# Substitutions in a minibinder against Fe2+ transport system protein B

The target was Fe2+ transport system protein B from Bacillales.

Target sequence: MHRDPQKGRKTDPCGARVMEVALFGNPNTGKTSLFNELTGSYEYVGNWAGVTVEKKIGKLKYDCGILIDLPGIYGLNPLTRDEAIATRFLLENRFTSVLNIVDASQLARNLHLTIQLLEFGKPVYIGLNMIDVAKGRGLEVDAEILAKKLNVPVAPIIARTGKAAKRFTNI

Starting binder sequence: MRKRRDLFERLLEILKELLGPDSEEYERFLRILDKMERDEESDTTAFFVFLIFAQPFIEDNPERRERWNRALRRLAAEL

The predicted pose of the binder on its target:
């Protein structure tokens, strides 16, 4: 019996279920920038269980749920502390979907983690970053082709001037 | 080239069919879309907001999920 007589707690602006999206990616892929882009606010809610690594949770813009920031990792082999955190998080299975940031300029390395995430069976959405860097190196990574091959939604991450940027300077 | 608003047209049509044109959920989504436009929100953020918003309505129906994912792939190709 999962009934809990807590009053006034189940109203959710994104429907009947709170969306809890887990943000994964390799180190240095722009994962922090994507987190900040998608959230209106965030807080540190202590550490991951059993380690001294800060746990960061953001409220998604437009009141659509929460975004849980995982440590940057290259894979789900728990050889490092950060990989163990991520693997344990996945096994506890208390999230609704995965947002995986992927660096197009280092696609093969990044997709190692992606393939492992797909094996867990939760919905996976890919943010494809560094497309311009990849193109400058002669690599054309097509989001539609990648989406077809992996059978998941893939969106290019396009850098824009932020909401605070008013005047263009070279960048 | 196409306007950004036209890029989301297919997703909007799918949501309208799934939720109903007069549902509170679809009306709320239209207000979110208007706010994104006023905020000059990036296409990346808008894309993921659509993904996250739609997930509860499509995840339990494989036919809906497949149709939704096809529309997302077409949109991603245009971004």
């Amino acid at each position: 019996m999962h009934r809990d007589p807590q009053k006034g707690r189940k109203t959710d602006p994104c429907g009947a279920r709170v969306m809890e999206v887990a943000l994964f990616g390799n180190p240095n892929t722009g994962k922090t920038s994507l987190f900040n882009e998608l959230t209106g606010s965030y807080e540190y809610v202590g550490n991951w269980a059993g380690v001294t690594v800060e746990k960061k949770i953001g409220k998604l813009k437009y009141d659509c749920g929460i975004l849980i920031d995982l440590p940057g990792i290259y894979g789900l082999n728990p050889l490092t502390r950060d990989e163990a955190i991520a693997t344990r998080f996945l096994l506890e299975n208390r999230f609704t979907s995965v947002l995986n940031i992927v660096d197009a300029s280092q696609l093969a390395r990044n997709l190692h983690l992606t393939i492992q995430l797909l094996e867990f069976g939760k919905p996976v959405y890919i943010g494809l970053n560094m497309i311009d860097v990849a193109k400058g190196r002669g690599l054309e990574v097509d989001a539609e082709i990648l989406a077809k091959k992996l059978n998941v939604p893939v969106a290019p991450i396009i850098a824009r001037t932020g909401k605070a940027a008013k005047r263009f300077t070279n960048i | 080239m196409r306007k950004r608003r036209d890029l989301f047209e297919r997703l909007l049509e799918i949501l309208k069919e799934l939720l109903g044109p007069d549902s509170e959920e679809y009306e709320r989504f239209l207000r979110i879309l208007d706010k994104m436009e006023r905020d000059e929100e990036s296409d990346t953020t808008a894309f993921f907001v659509f993904l996250i918003f739609a997930q509860p309505f499509i995840e339990d129906n494989p036919e809906r999920r497949e149709r939704w994912n096809r529309a997302l792939r077409r949109l991603a190709a245009e971004l």

All structures and outcomes described here were computed, and none was measured experimentally.

## Variant 1: V49E

V49E, in helix 3 of the binder, was predicted to bind much more weakly than the starting design. The valine had rested against target Y62 and C64, whereas the glutamate variant could not be placed reliably on the target. A carboxylate gives up favorable interactions with water when buried, and this nonpolar contact probably offered little in return. The starting design remained the parent sequence.

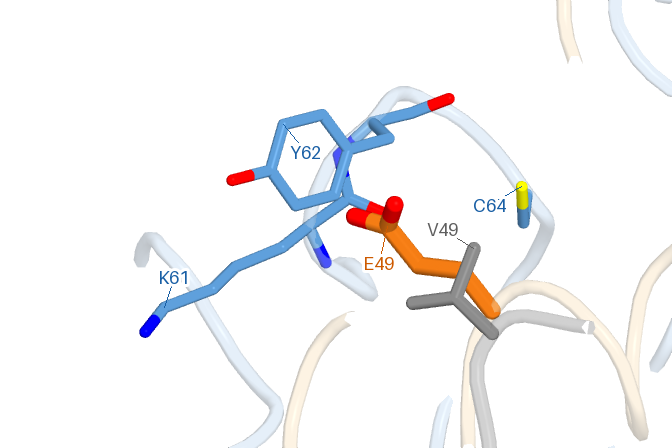
V49E laid onto the earlier design's pose near target K61, Y62 and C64, with the old side chain gray, the new one orange and target residues blue. Throughout, dashed lines are the polar contacts of just the one model drawn; some don't hold up in repeat predictions, and the text doesn't count them.

## Variant 2: L51V

L51V, also in helix 3, was predicted to bind more tightly. Leucine had touched target Y125 and P153, while the shorter valine reached only Y125. Its binder neighbors made new contacts: F47 with target P153, I52 with Y125 and F53 with C64. Meanwhile, binder T44 lost its hydrogen bond to the target I158 backbone, and F48 lost contact with target L38.

The smaller side chain may have let the surrounding hydrophobic residues settle more closely against the target. L51V was carried forward as the new parent sequence.

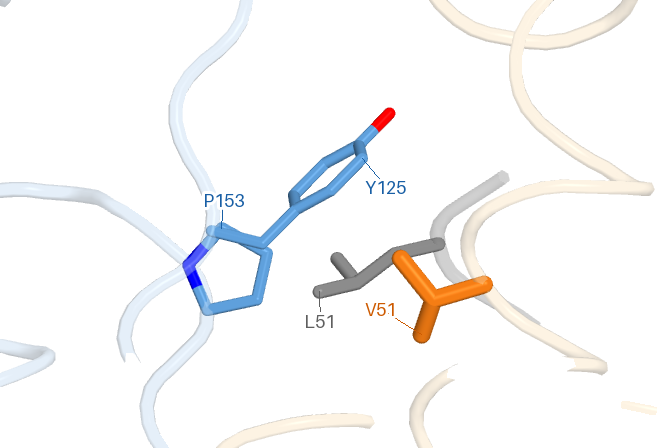
L51V beside target Y125 and P153.

## Variant 3: E24T/F47I

The modelled interaction got weaker with E24T/F47I. Binder position 24, in helix 2, had no persistent target contact with either side chain. In helix 3, F47 had lain against target P153, V154 and A155, but isoleucine only grazed A155 and I158. The binder shifted, separating its F48 from target I126 and its I52 from V21, though some new contacts formed.

A broad aromatic ring plausibly covered this stretch better than a branched aliphatic group, although E24T may also have contributed. The pair was not kept.

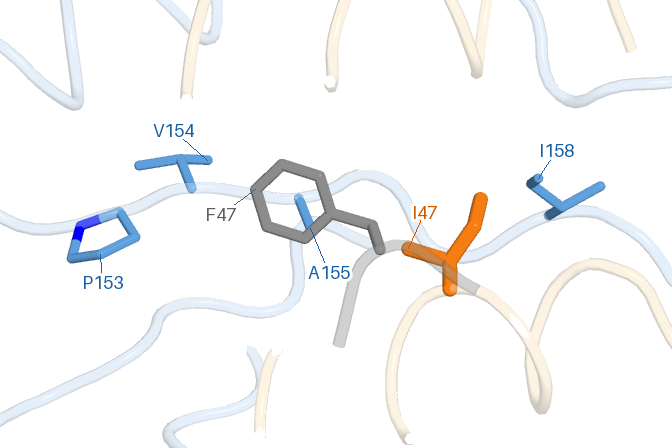
F47I with target P153, V154, A155 and I158.

## Variant 4: D43Q

D43Q was expected to reduce affinity greatly. Neither side chain made a lasting target contact from this position at the start of helix 3. Elsewhere, binder F47 lost target P153, L79 lost a backbone hydrogen bond with target R160, and T44 regained its bond to the I158 backbone.

These changes did not readily explain so large an effect. Aspartate often stabilizes the amino end of a helix, so an indirect structural role was possible. D43 stayed.

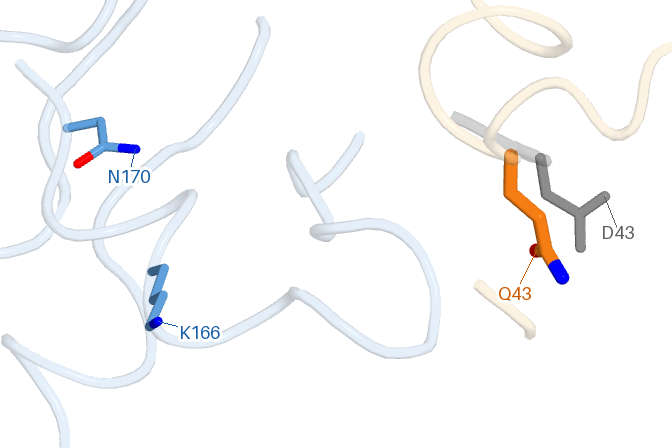
D43Q near target K166 and N170.

## Variant 5: M1I/F48K

M1I/F48K was predicted to be strongly deleterious. Binder M1, at the amino terminus, had no stable contact with the target. F48, by contrast, projected from helix 3 onto a largely hydrophobic patch formed by target L99, Y125, I126, G127 and A155. The variant yielded no trustworthy binding arrangement.

Putting a charged lysine into that patch was the likelier cause, though the substitutions were not separated. The parent sequence was unchanged.

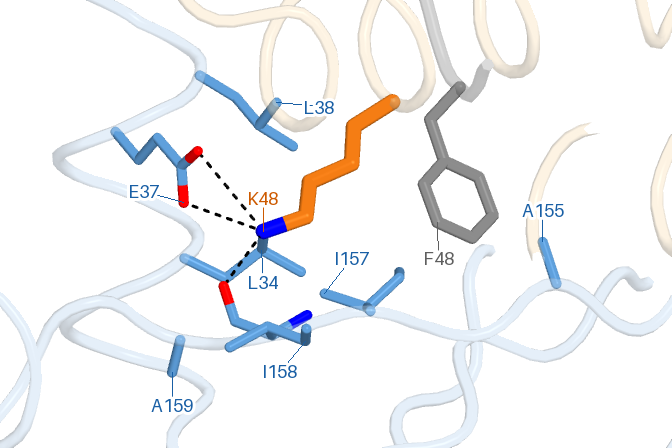
F48K with target L34, E37, L38, A155, I157, I158 and A159.

## Variant 6: E59V/A77D

With E59V/A77D, the modelled interaction became far weaker. Binder E59, in helix 3, had formed a salt bridge with target R17, and A77, in helix 4, had sat against target E144. The variant's position on the target was too uncertain to assign new contacts.

Valine could not maintain the salt bridge, and aspartate would have brought a negative charge next to a glutamate. Either change could have been responsible, and neither was retained.

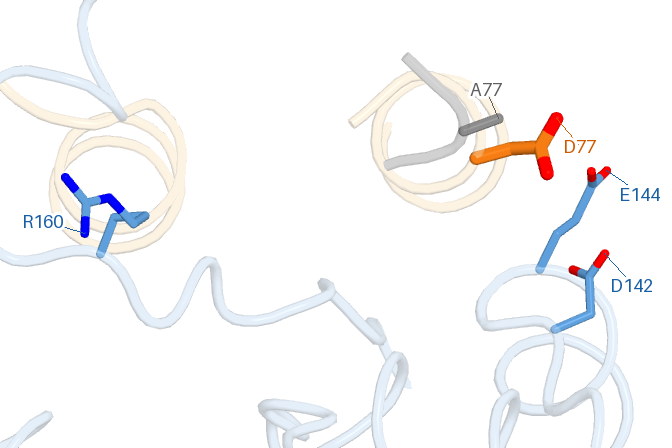
A77D near target D142, E144 and R160.

## Variant 7: I32P/R73K

I32P/R73K was predicted to bind far more weakly. In binder helix 2, I32 had leaned on target Y62, which proline scarcely reached. In helix 4, R73 had extended along target E144, A147 and K148; lysine contacted only E144, although it formed a salt bridge there. The binder moved, and its L72 lost target P153.

Proline lacks the backbone NH needed for helical hydrogen bonding and may have distorted helix 2. The narrower coverage by lysine may also have mattered. Both substitutions were discarded.

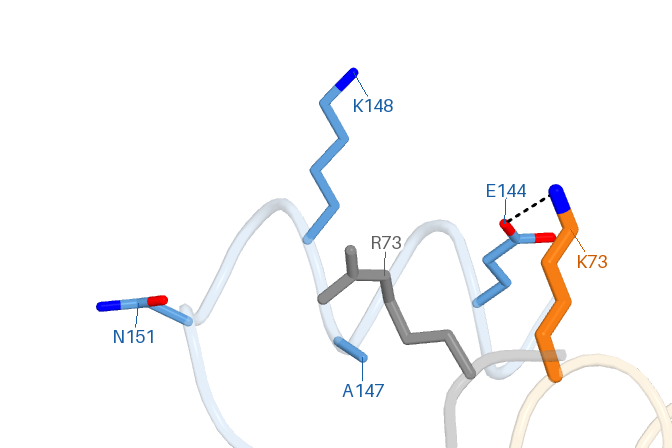
R73K with target E144, A147, K148 and N151.

## Variant 8: K35F/V51R

A large drop in affinity was predicted for K35F/V51R. Binder K35, in helix 2, had lain against target Y62, and V51 against target Y125. No dependable model of the complex emerged.

If shortening position 51 had helped the neighboring residues fit, a long, charged arginine would be expected to disrupt that fit. A rigid phenylalanine might also have crowded Y62, so the cause remained unresolved. The L51V design continued as the parent sequence.

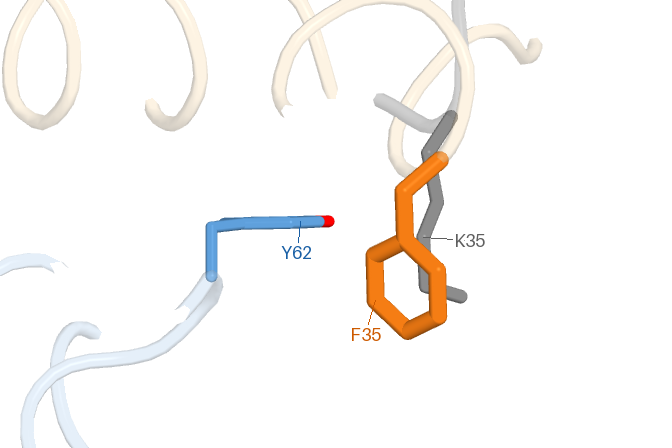
K35F laid onto the earlier design's pose beside target Y62.

## Variant 9: E41I

E41I, in the binder loop between helices 2 and 3, was predicted to be highly deleterious. The glutamate had formed a salt bridge with target K61 and had both touched and hydrogen-bonded to target Y62. It also lay close to the like charge of target E37. With isoleucine, the binder found no well-defined placement.

Isoleucine removed the potential repulsion but could supply neither polar interaction, suggesting that those interactions outweighed the cost of the nearby charge. E41 was retained.

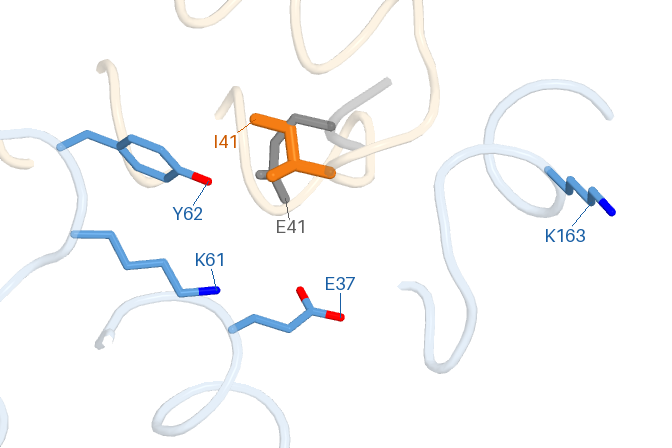
E41I with target E37, K61, Y62 and K163.

## Variant 10: Q55D/L79K

Q55D/L79K was expected to enhance affinity. In helix 3, Q55 had contacted target M19, P123 and Y125; aspartate kept only Y125 and formed a hydrogen bond with it. At the carboxyl terminus, L79 had touched target P156 and made a backbone hydrogen bond with R160, whereas lysine merely brushed target T169.

The binder shifted so that its D43 lay against target R167 and formed a backbone-to-backbone hydrogen bond with K166. Binder R4 also approached R167, a potentially repulsive pairing. The gain may have come from the bond to Y125, the new contacts around D43, or both, and could not be credited to one substitution. Both were carried forward, making L51V/Q55D/L79K the parent sequence.

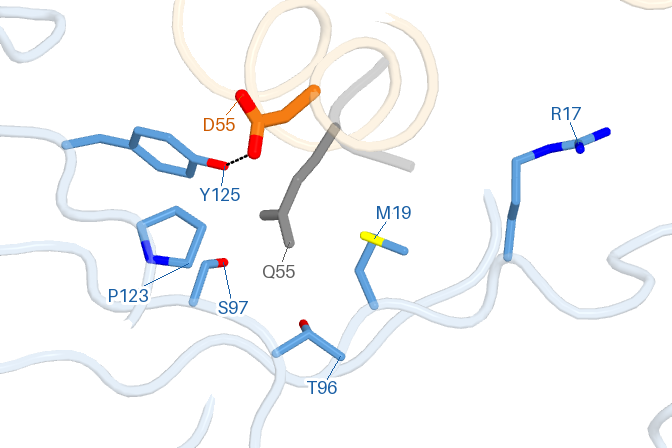
Q55D with target R17, M19, T96, S97, P123 and Y125.

## Variant 11: N69V

The modelled interaction weakened sharply with N69V, in binder helix 4. Asparagine had hydrogen-bonded to target N151, while valine hardly touched it. As the binder repositioned, its R28 lost a salt bridge with target D63 and its D39 lost close contact with Y62, although I52 and D55 gained contacts.

The hydrogen bond may have helped hold the binder in register, something a nonpolar side chain could not do. N69V was not adopted.

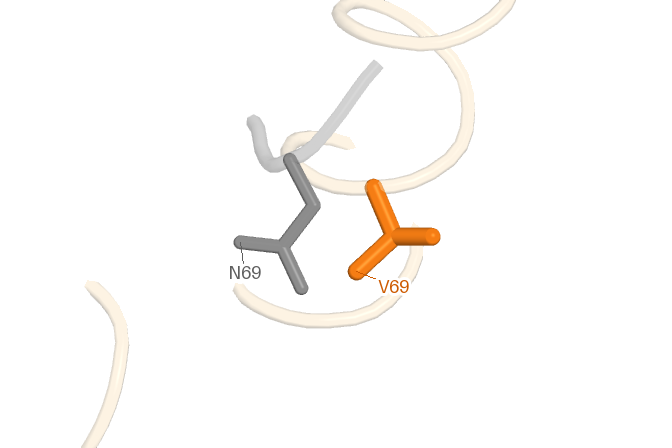
N69V, with the old binder laid onto the new pose and no target residue close enough to be drawn.

## Variant 12: V49E

V49E, now introduced into the updated parent sequence, was again predicted to bind much more weakly. Valine had rested on target Y62, and the glutamate variant once more lacked a reliable docking position. The same result in both backgrounds supported the inference that this site tolerated a buried negative charge poorly. V49 stayed.

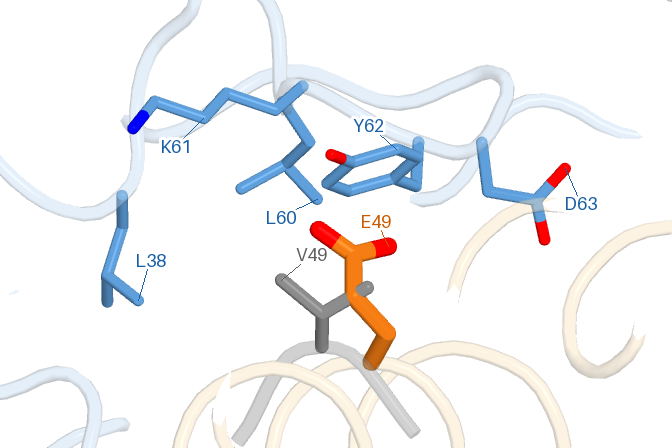
V49E with target L38, L60, K61, Y62 and D63.

## Variant 13: D39E

D39E, in binder helix 2, was predicted to be deleterious. Aspartate had both hydrogen-bonded to target Y62 and nestled against it. Glutamate preserved the bond but lost the close fit, while binder P56 gained a contact with target R17.

Since the charge was unchanged, the extra methylene group probably made the geometry less suitable or the side chain more costly to immobilize. The parent sequence kept D39.

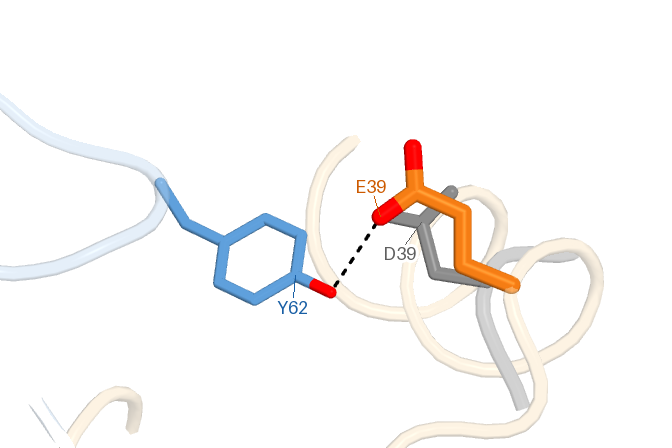
D39E beside target Y62.

## Variant 14: R4E/F48S

R4E/F48S was expected to reduce affinity severely. Binder R4, in helix 1, had been near target R167, and F48 had covered the patch around target L99, Y125 and A155. The variant's binding mode could not be established.

Reversing the charge at position 4 might have relieved repulsion, but a small, polar serine would have left the hydrophobic patch largely unfilled. Any benefit of R4E therefore remained unknown, and the pair was dropped.

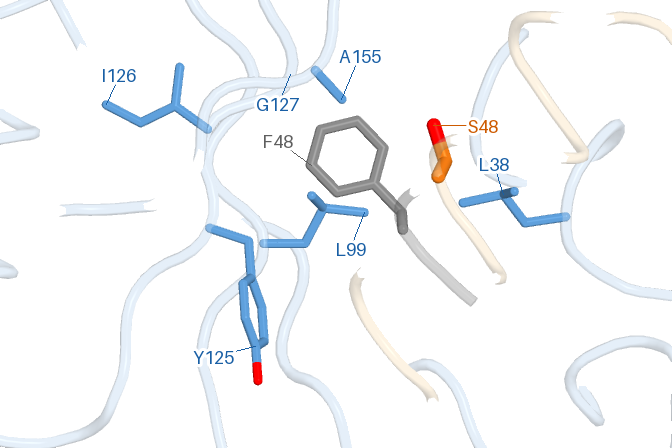
F48S with target L38, L99, Y125, I126, G127 and A155.

## Variant 15: M36F/F48W

For M36F/F48W, the computed interaction was much weaker. Binder M36, in helix 2, had contacted target Y62, and F48 had occupied its hydrophobic patch. With both side chains enlarged, no convincing complex was obtained.

Tryptophan may have been too bulky for the patch, or phenylalanine too rigid beside Y62. Together, the lysine, serine and tryptophan variants suggested that position 48 needed both nonpolar character and the appropriate size, although each carried a second substitution. The parent sequence stood.

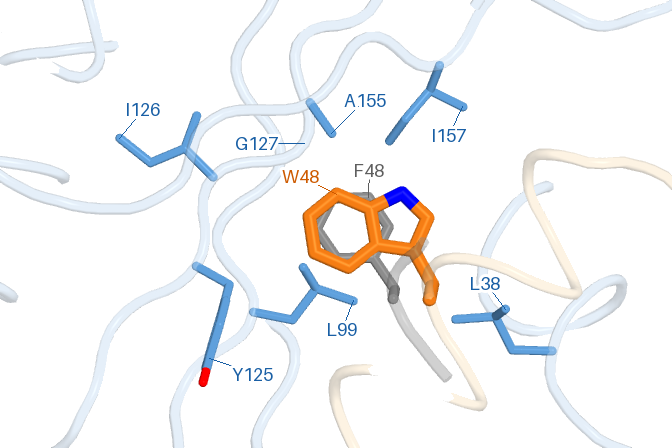
F48W with target L38, L99, Y125, I126, G127, A155 and I157.

## Variant 16: F57Y

F57Y, in binder helix 3, was predicted to bind more weakly. Phenylalanine had lain against target R17, whereas tyrosine made no consistent target contact. Binder R28 and F53 also lost their interactions with target D63, and D39 fitted less closely against Y62.

The added hydroxyl may have favored a different ring position, although the contacts did not reveal why. F57 was kept.

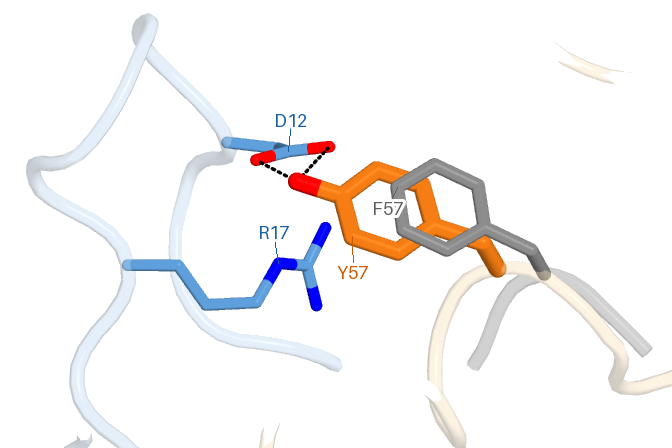
F57Y near target D12 and R17.

## Variant 17: T44I/E66Q

T44I/E66Q was predicted to be markedly deleterious. Near the start of binder helix 3, T44 had hydrogen-bonded to the backbone of target P156 and I158 and touched I157. Isoleucine kept only the I157 contact. Position 66, in helix 4, made no sustained target contact before or after. The binder shifted, and its D43 lost the backbone bond with target K166.

Loss of the threonine hydroxyl was the most direct explanation, since isoleucine could not satisfy those backbone groups, but an effect of E66Q was not excluded. Neither was carried forward.

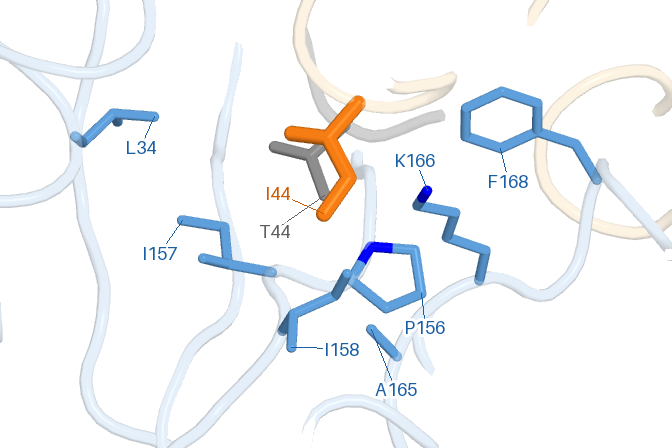
T44I with target L34, P156, I157, I158, A165, K166 and F168.

## The resulting design

The best design overall was L51V/Q55D/L79K. It was predicted to bind far more tightly than the starting design, and its interface was modelled with confidence.

Final binder sequence: MRKRRDLFERLLEILKELLGPDSEEYERFLRILDKMERDEESDTTAFFVFVIFADPFIEDNPERRERWNRALRRLAAEK

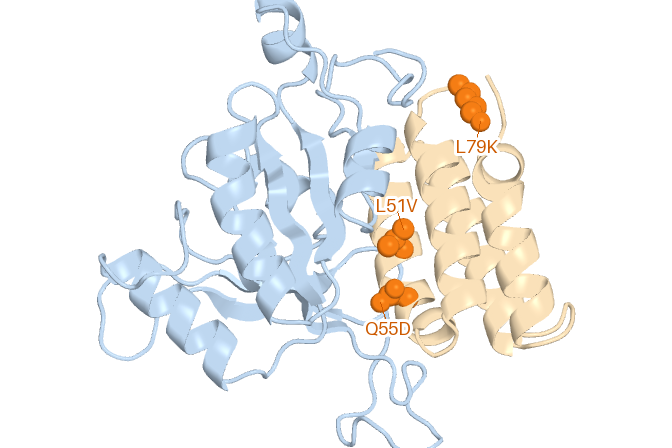
The whole final complex, with the target pale blue, the binder pale orange and the side chains that differ from the start as orange spheres.

## What the predictions favored on this target

The predictions favored a closely fitted hydrophobic face on binder helix 3. F48 covered the target strands around L99, Y125 and A155, F47 lay along P153 to A155, and I52 met M19, V21 and Y125. Valine suited position 49 beside target Y62 and was preferred to leucine at position 51. Phenylalanine was preferred to tyrosine at position 57, against target R17.

Around this core, the models favored precisely placed polar groups: binder D39 and E41 at target Y62 and K61, the T44 hydroxyl at the target backbone, D43 beside target K166 and R167, and N69 at target N151. Binder D55, bonded to target Y125, was favored together with K79, though the two were never separated.

The predictions argued against putting charge into the hydrophobic face, replacing hydrogen-bonding side chains with nonpolar ones, and lengthening D39. Less certainly, because the evidence came from paired substitutions, they disfavored resizing F48, placing proline in helix 2, and bringing an acidic group next to target E144.